# Mutations in a nanobody designed against a YtzH-like protein

The target is a YtzH-like protein from Bacillaceae.

Target sequence: MPLTTKDQMNVLYDLLTEHAEECCGSVSEYQQIQRLARSLLSKKAINNDDFLQVLPQIYDYGRDGEVSNNDSNYVTSNQDQLNEWINSIQNSNY

Starting nanobody, numbered sequentially like the target: QVQLQESGGGLVQAGGSLRLSCAKSGRYLFSREMGWFRQAPGKEREFVAAIEPINNDTNYADSVKGRFTILRDKGMNTAYLQMNSLEPEDTAVYYCAAIYIRYSRGTKKVFWGQGTQVTVSS

All structures and changes in binding are computed, not measured in the laboratory.

## 1. Binder positions 53 and 104

This mutant has lysine in place of Pro53 (CDR2), which packs against target Gln90, and asparagine in place of Ser104 (CDR3), which hydrogen-bonds to target Glu18. The pair is predicted to destabilize the complex greatly. No reliable binding arrangement emerges, and the mutations' effects cannot be separated.

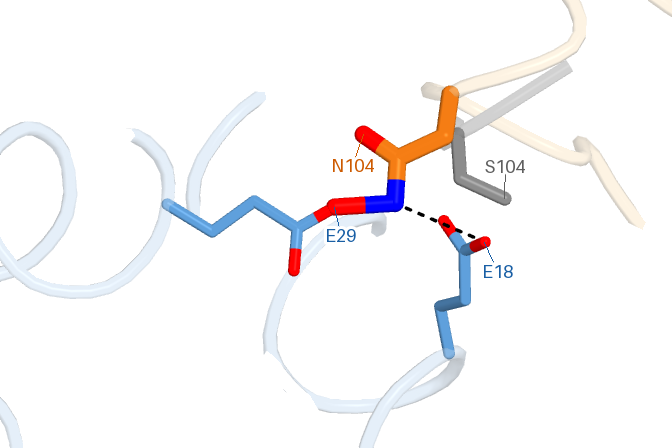
Asparagine in place of Ser104 near target Glu18 and Glu29, with the old side chain gray, the new orange and target residues blue. Here and below, any dashes link polar atoms that lie close in one sampled model; only those that persist from model to model count as bonds in the text.

## 2. Binder position 30

Isoleucine stands in place of Phe30 (CDR1), which rests on target Thr17, Asn83 and Ile86. Predicted affinity falls far below that of the parent sequence. The binder's placement becomes uncertain, perhaps because a short, branched side chain cannot bridge these helical residues as a ring does.

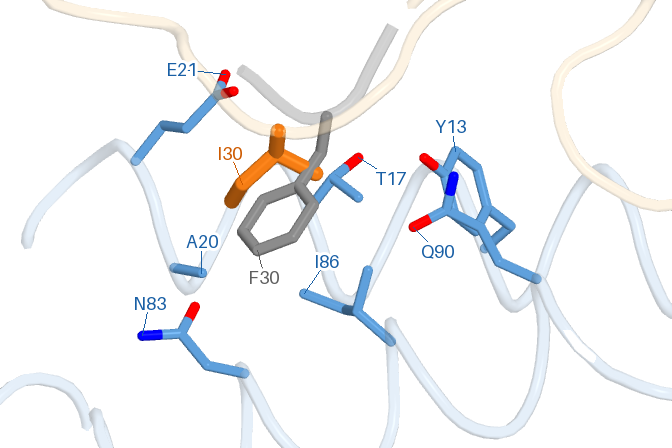
Isoleucine in place of Phe30, with target Thr17, Asn83 and Ile86.

## 3. Binder position 28

Arginine is introduced in place of Tyr28 (CDR1), which grazes target Glu21 and Glu22. In modelled binding, the mutant is superior to the parent sequence, which it replaces. Arg28 only brushes target Glu21, Asn83 and Asn87, but binder Leu29 now packs against Glu21, and framework Arg72 and Lys74 hydrogen-bond to target Asn91. Binder Ile54 loses some packing. Positive charge may suit the nearby glutamates, although Arg28 forms no salt bridge here.

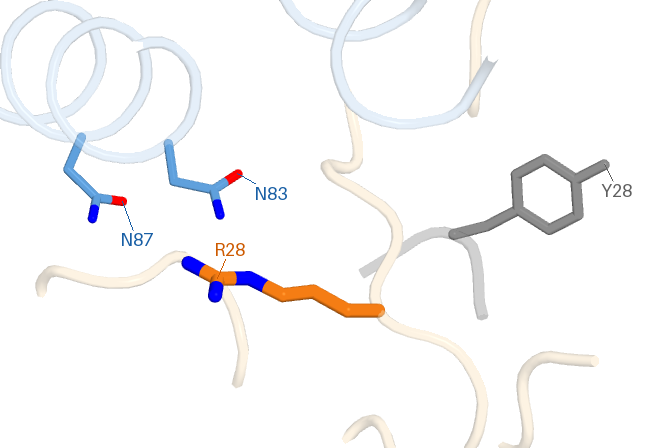
Arginine in place of Tyr28 near target Asn83 and Asn87, with the old binder superimposed on the new pose.

## 4. Binder positions 29, 31 and 55

This mutant has arginine in place of Leu29, proline in place of Ser31 and glycine in place of Asn55. The original residues respectively pack against target Glu21, make a backbone hydrogen bond to Tyr13 and rest on Tyr94. According to the prediction, the mutant holds the target better, and all three mutations are carried forward.

Arg29 hydrogen-bonds to target Asn83 and, through its backbone, to Glu21, while binder Arg28 gains a salt bridge to Glu21. Pro31 preserves the Tyr13 bond, and Gly55 only skims the target. Arginine may suit this polar surface and proline may stiffen CDR1, but neither is tested alone.

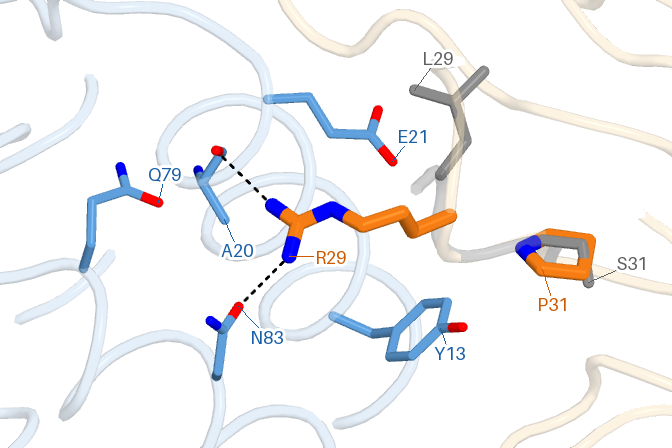
Arginine in place of Leu29 and proline in place of Ser31, with target Tyr13, Glu21 and Asn83.

## 5. Binder positions 33 and 54

Alanine stands in place of Glu33, which has no lasting target contact, and valine in place of Ile54, which packs against target Met9, Asn10, Tyr13, Ile89 and Tyr94. The mutant is expected to stick to the target better and becomes the parent sequence. Val54 keeps these partners except Ile89, binder Pro53 gains packing against Tyr13, and Ala33 stays out of contact. A smaller side chain may seat CDR2 more closely, or removing a negative charge may help against this acidic target.

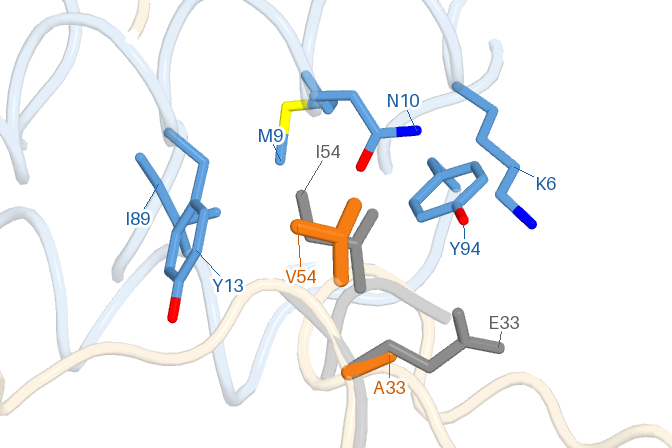
Valine in place of Ile54 and alanine in place of Glu33, with target Met9, Asn10, Tyr13 and Tyr94.

## 6. Binder positions 30 and 53

This mutant has isoleucine in place of Phe30, now lying against target Thr17, Glu21 and Ile86, and alanine in place of Pro53, which touches target Tyr13 and Gln90. The computed complex is strongly destabilized. Ile30 shifts to Tyr13 and Gln90, Ala53 keeps only Tyr13, and binder Pro31 loses its hydrogen bond. Losing the ring could alone account for the decline.

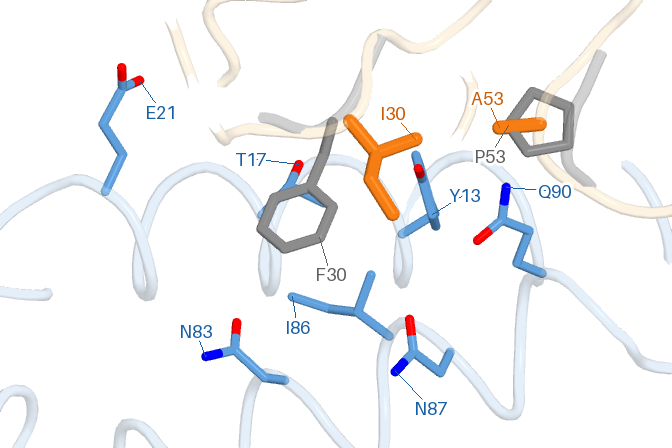
Isoleucine in place of Phe30 and alanine in place of Pro53, with target Tyr13, Ile86 and Gln90.

## 7. Binder positions 30, 102 and 104

The mutations are tyrosine in place of Phe30, tryptophan in place of Arg102 and valine in place of Ser104. Phe30 packs between target helices, Arg102 grazes target Glu18 and Glu22, and Ser104 hydrogen-bonds to Glu18. Expected affinity stands far below that of the parent sequence. Tyr30 retains the packing and bonds to target Asn83, Trp102 remains peripheral, and Val104 loses the side-chain bond to Glu18. Hydrophobic residues may be poorly suited to these glutamates.

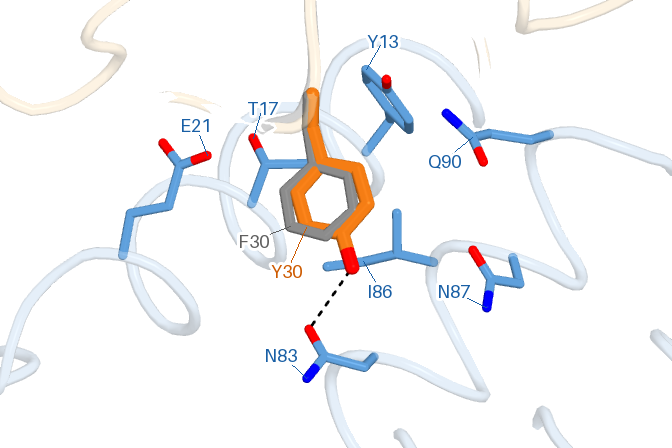
Tyrosine in place of Phe30, with target Thr17, Glu21, Asn83 and Ile86.

## 8. Binder positions 30 and 56

Isoleucine in place of Phe30, the ring against target Thr17 and Ile86, accompanies glycine in place of Asn56, which has no persistent contact. In predicted binding, the mutant is far inferior to the parent sequence. It adopts no dependable pose, as with isoleucine alone, so little can be inferred about glycine.

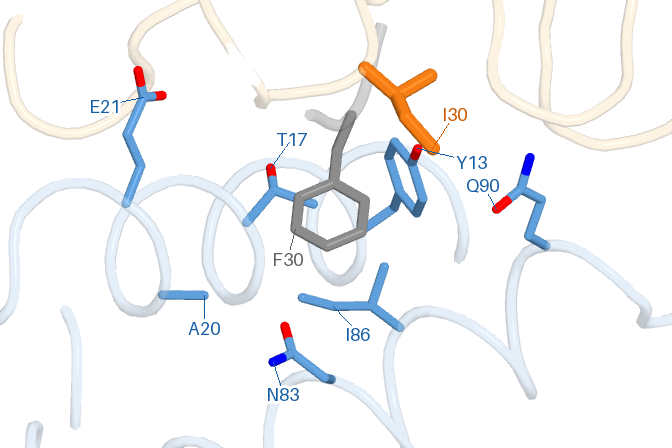
Isoleucine in place of Phe30, with target Thr17, Glu21 and Ile86.

## 9. Binder positions 30 and 108

Isoleucine in place of Phe30 is paired with arginine in place of Lys108 (CDR3); of the original residues, only Phe30 steadily touches the target. The prediction makes this binder much worse at holding the target. Its position is unresolved, and the conservative CDR3 mutation apparently cannot compensate for the missing ring.

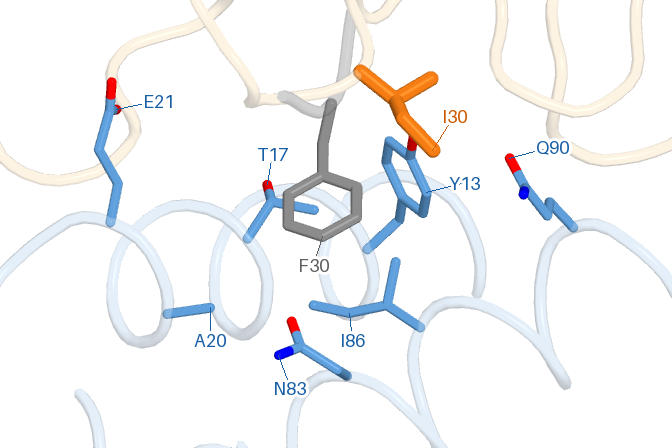
Isoleucine in place of Phe30, beside target Thr17, Ala20 and Ile86.

## 10. Binder positions 29, 52 and 103

This mutant has leucine in place of Arg29, aspartate in place of Glu52 and glutamate in place of Tyr103. Arg29 hydrogen-bonds to target Ala20, Glu21 and Asn83, Glu52 forms a salt bridge with target Lys6, and Tyr103 packs against target Asp14 and Leu15. The mutant is expected to stick far less well than the parent sequence. No trustworthy arrangement is found. Repulsion between Glu103 and target Asp14 and Glu18 is plausible, but three contact sites change together.

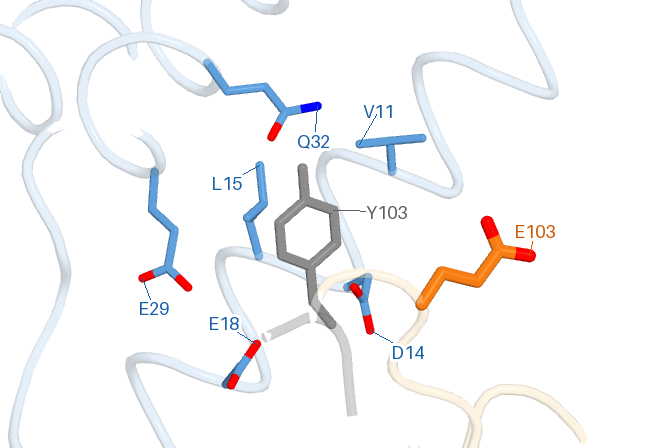
Glutamate in place of Tyr103, with target Asp14, Leu15 and Glu18.

## 11. Binder position 30

Isoleucine in place of Phe30, which contacts target Thr17, Glu21 and Ile86, is now the only change to the current parent sequence. It greatly destabilizes the predicted complex. Again no pose is well defined, suggesting that the inherited mutations have not relieved the dependence on the ring.

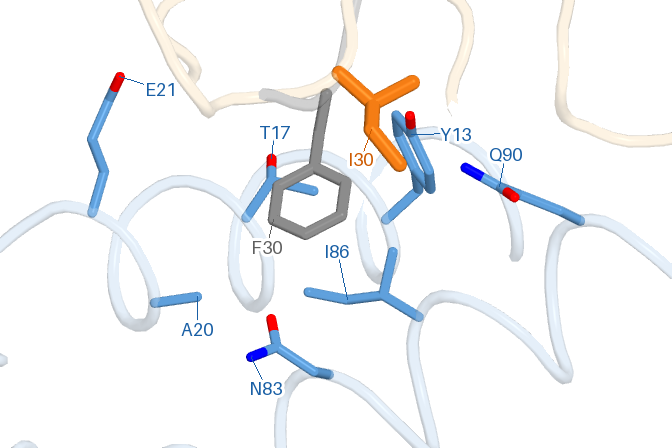
Isoleucine in place of Phe30, near target Thr17, Glu21 and Ile86.

## 12. Binder position 30

Tyrosine alone stands in place of Phe30, the ring resting on target Thr17, Glu21 and Ile86. Predicted affinity is about level with that of the parent sequence, which is retained. Tyr30 still packs against Thr17 and Ile86 and adds a hydrogen bond to target Asn83, while binder Arg29 loses its bond to Ala20. The ring appears to matter more than the hydroxyl, and the decline in mutant 7 probably involves its CDR3 mutations.

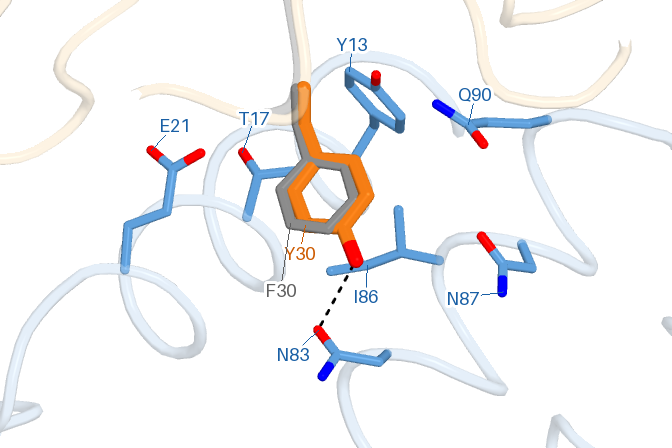
Tyrosine in place of Phe30, beside target Thr17, Asn83 and Ile86.

## 13. Binder positions 30 and 109

This mutant has isoleucine in place of Phe30, which lies between target helices, and glutamate in place of Lys109, which makes no steady contact. In modelled binding, it is much inferior to the parent sequence. Ile30 touches only target Tyr13, binder Arg28 and Arg29 lose their bonds to Glu21, and Glu109 remains uninvolved. CDR1 appears to slip without its ring.

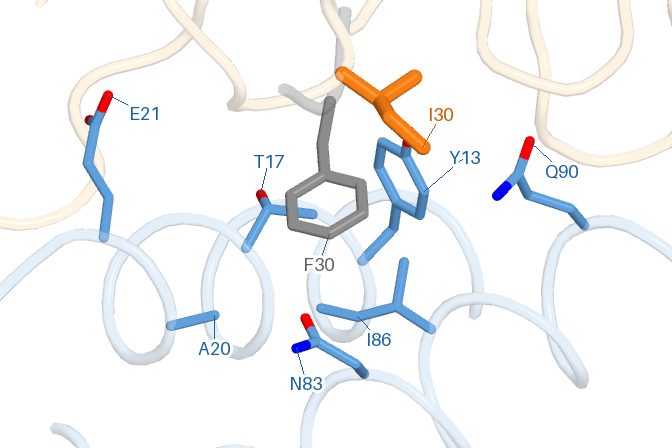
Isoleucine in place of Phe30, with target Tyr13, Thr17 and Glu21.

## 14. Binder positions 29, 30 and 103

The mutations are leucine in place of Arg29, histidine in place of Phe30 and arginine in place of Tyr103. Arg29 and Phe30 engage the target around Glu21, and Tyr103 covers target Asp14 and Leu15. According to the prediction, the mutant holds the target less well. His30 packs against target Ile86 and bonds to Asn83 and Gln90, and Arg103 forms a salt bridge with Asp14. These gains may not offset the lost Arg29 hydrogen bonds and the lost packing against Thr17 and Leu15.

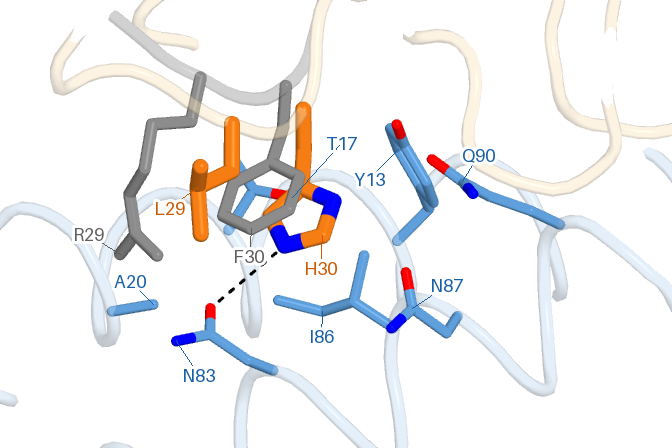
Histidine in place of Phe30 and leucine in place of Arg29, with target Thr17, Asn83, Ile86 and Gln90.

## 15. Binder positions 29, 103 and 104

This mutant has asparagine in place of Arg29, histidine in place of Tyr103 and asparagine in place of Ser104. The original residues engage target Ala20, Glu21 and Asn83 from CDR1, and Asp14, Leu15 and Glu18 from CDR3. The mutant is predicted to stick far worse than the parent sequence. Both asparagines make only glancing contact, and His103 trades Leu15 for Val11. Hydrogen bonds lost from both loops may contribute.

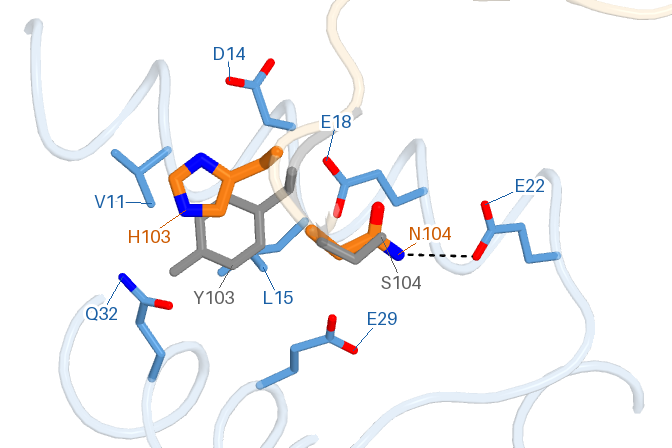
Histidine in place of Tyr103 and asparagine in place of Ser104, with target Asp14, Leu15 and Glu18.

## 16. Binder positions 28, 30 and 57

Tyrosine stands in place of Arg28, leucine in place of Phe30 and glutamate in place of Asp57. Arg28 and Asp57 form salt bridges with target Glu21 and Lys6 respectively, and Phe30 packs between the helices. The combination is predicted to destabilize the complex severely. With no credible pose, the contacts cannot explain the result.

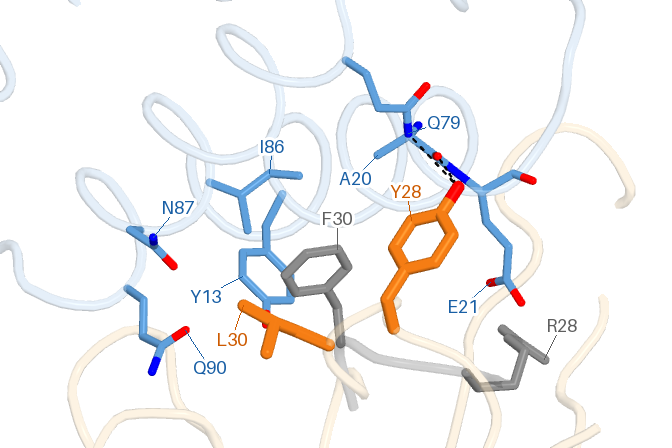
Leucine in place of Phe30 and tyrosine in place of Arg28, with target Glu21 and Ile86.

## 17. Binder position 30

Leucine alone is introduced in place of Phe30, which packs against target Thr17, Glu21 and Ile86. Computed affinity lies far below that of the parent sequence. Leu30 makes only a backbone hydrogen bond to target Tyr13, and binder Arg28 and Arg29 lose their bonds to Glu21. Hydrophobicity without a ring seems insufficient, and this mutation could alone explain mutant 16.

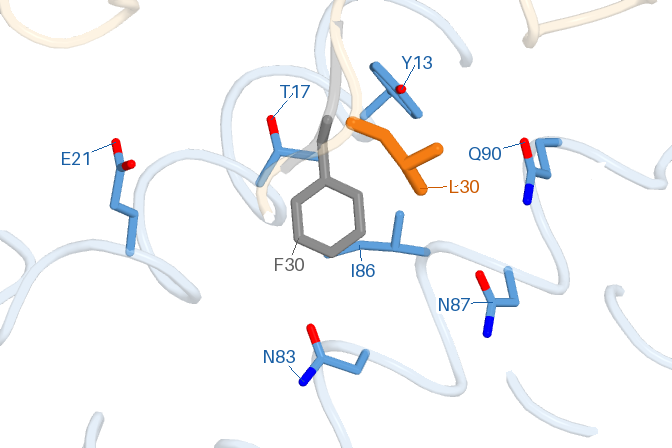
Leucine in place of Phe30, with target Tyr13, Thr17, Glu21 and Ile86.

## Final design and target preferences

The best design is mutant 5, which has acquired Arg28, Arg29, Pro31, Ala33, Val54 and Gly55. It is predicted to bind far better than the starting nanobody, with moderate confidence in the modelled interface.

Final sequence: QVQLQESGGGLVQAGGSLRLSCAKSGRRRFPRAMGWFRQAPGKEREFVAAIEPVGNDTNYADSVKGRFTILRDKGMNTAYLQMNSLEPEDTAVYYCAAIYIRYSRGTKKVFWGQGTQVTVSS

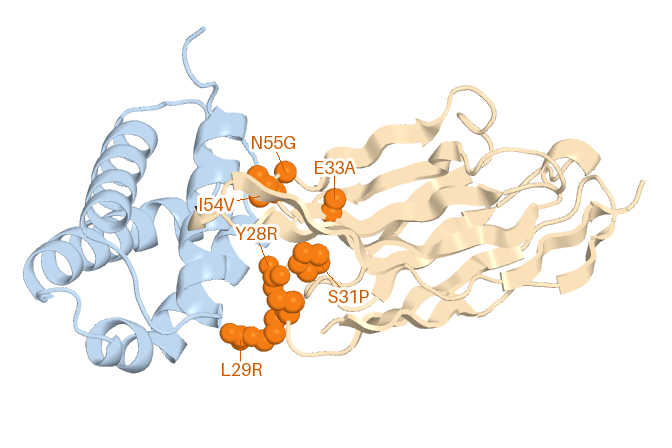
The final complex, with the target pale blue, the binder pale orange and side chains that differ from the start as orange spheres.

The predictions favor phenylalanine or tyrosine at binder position 30, against target Thr17 and Ile86. Beside it, they favor arginines at 28 and 29, engaging target Glu21 and Asn83. In CDR2, Pro53 and a compact hydrophobic residue at 54 cover the surface around target Tyr13. Binder Arg32 pairs with target Asp14, and Glu52 and Asp57 with target Lys6, although these pairings are not tested individually. In CDR3, the favored design keeps Tyr103 against target Asp14 and Leu15, and the small hydroxyl side chain of Ser104 bonded to Glu18.

The predictions argue most clearly against isoleucine or leucine at position 30. Replacing Arg29, Pro53, Tyr103 or Ser104 also appears unfavorable, though that evidence comes only from combined mutations.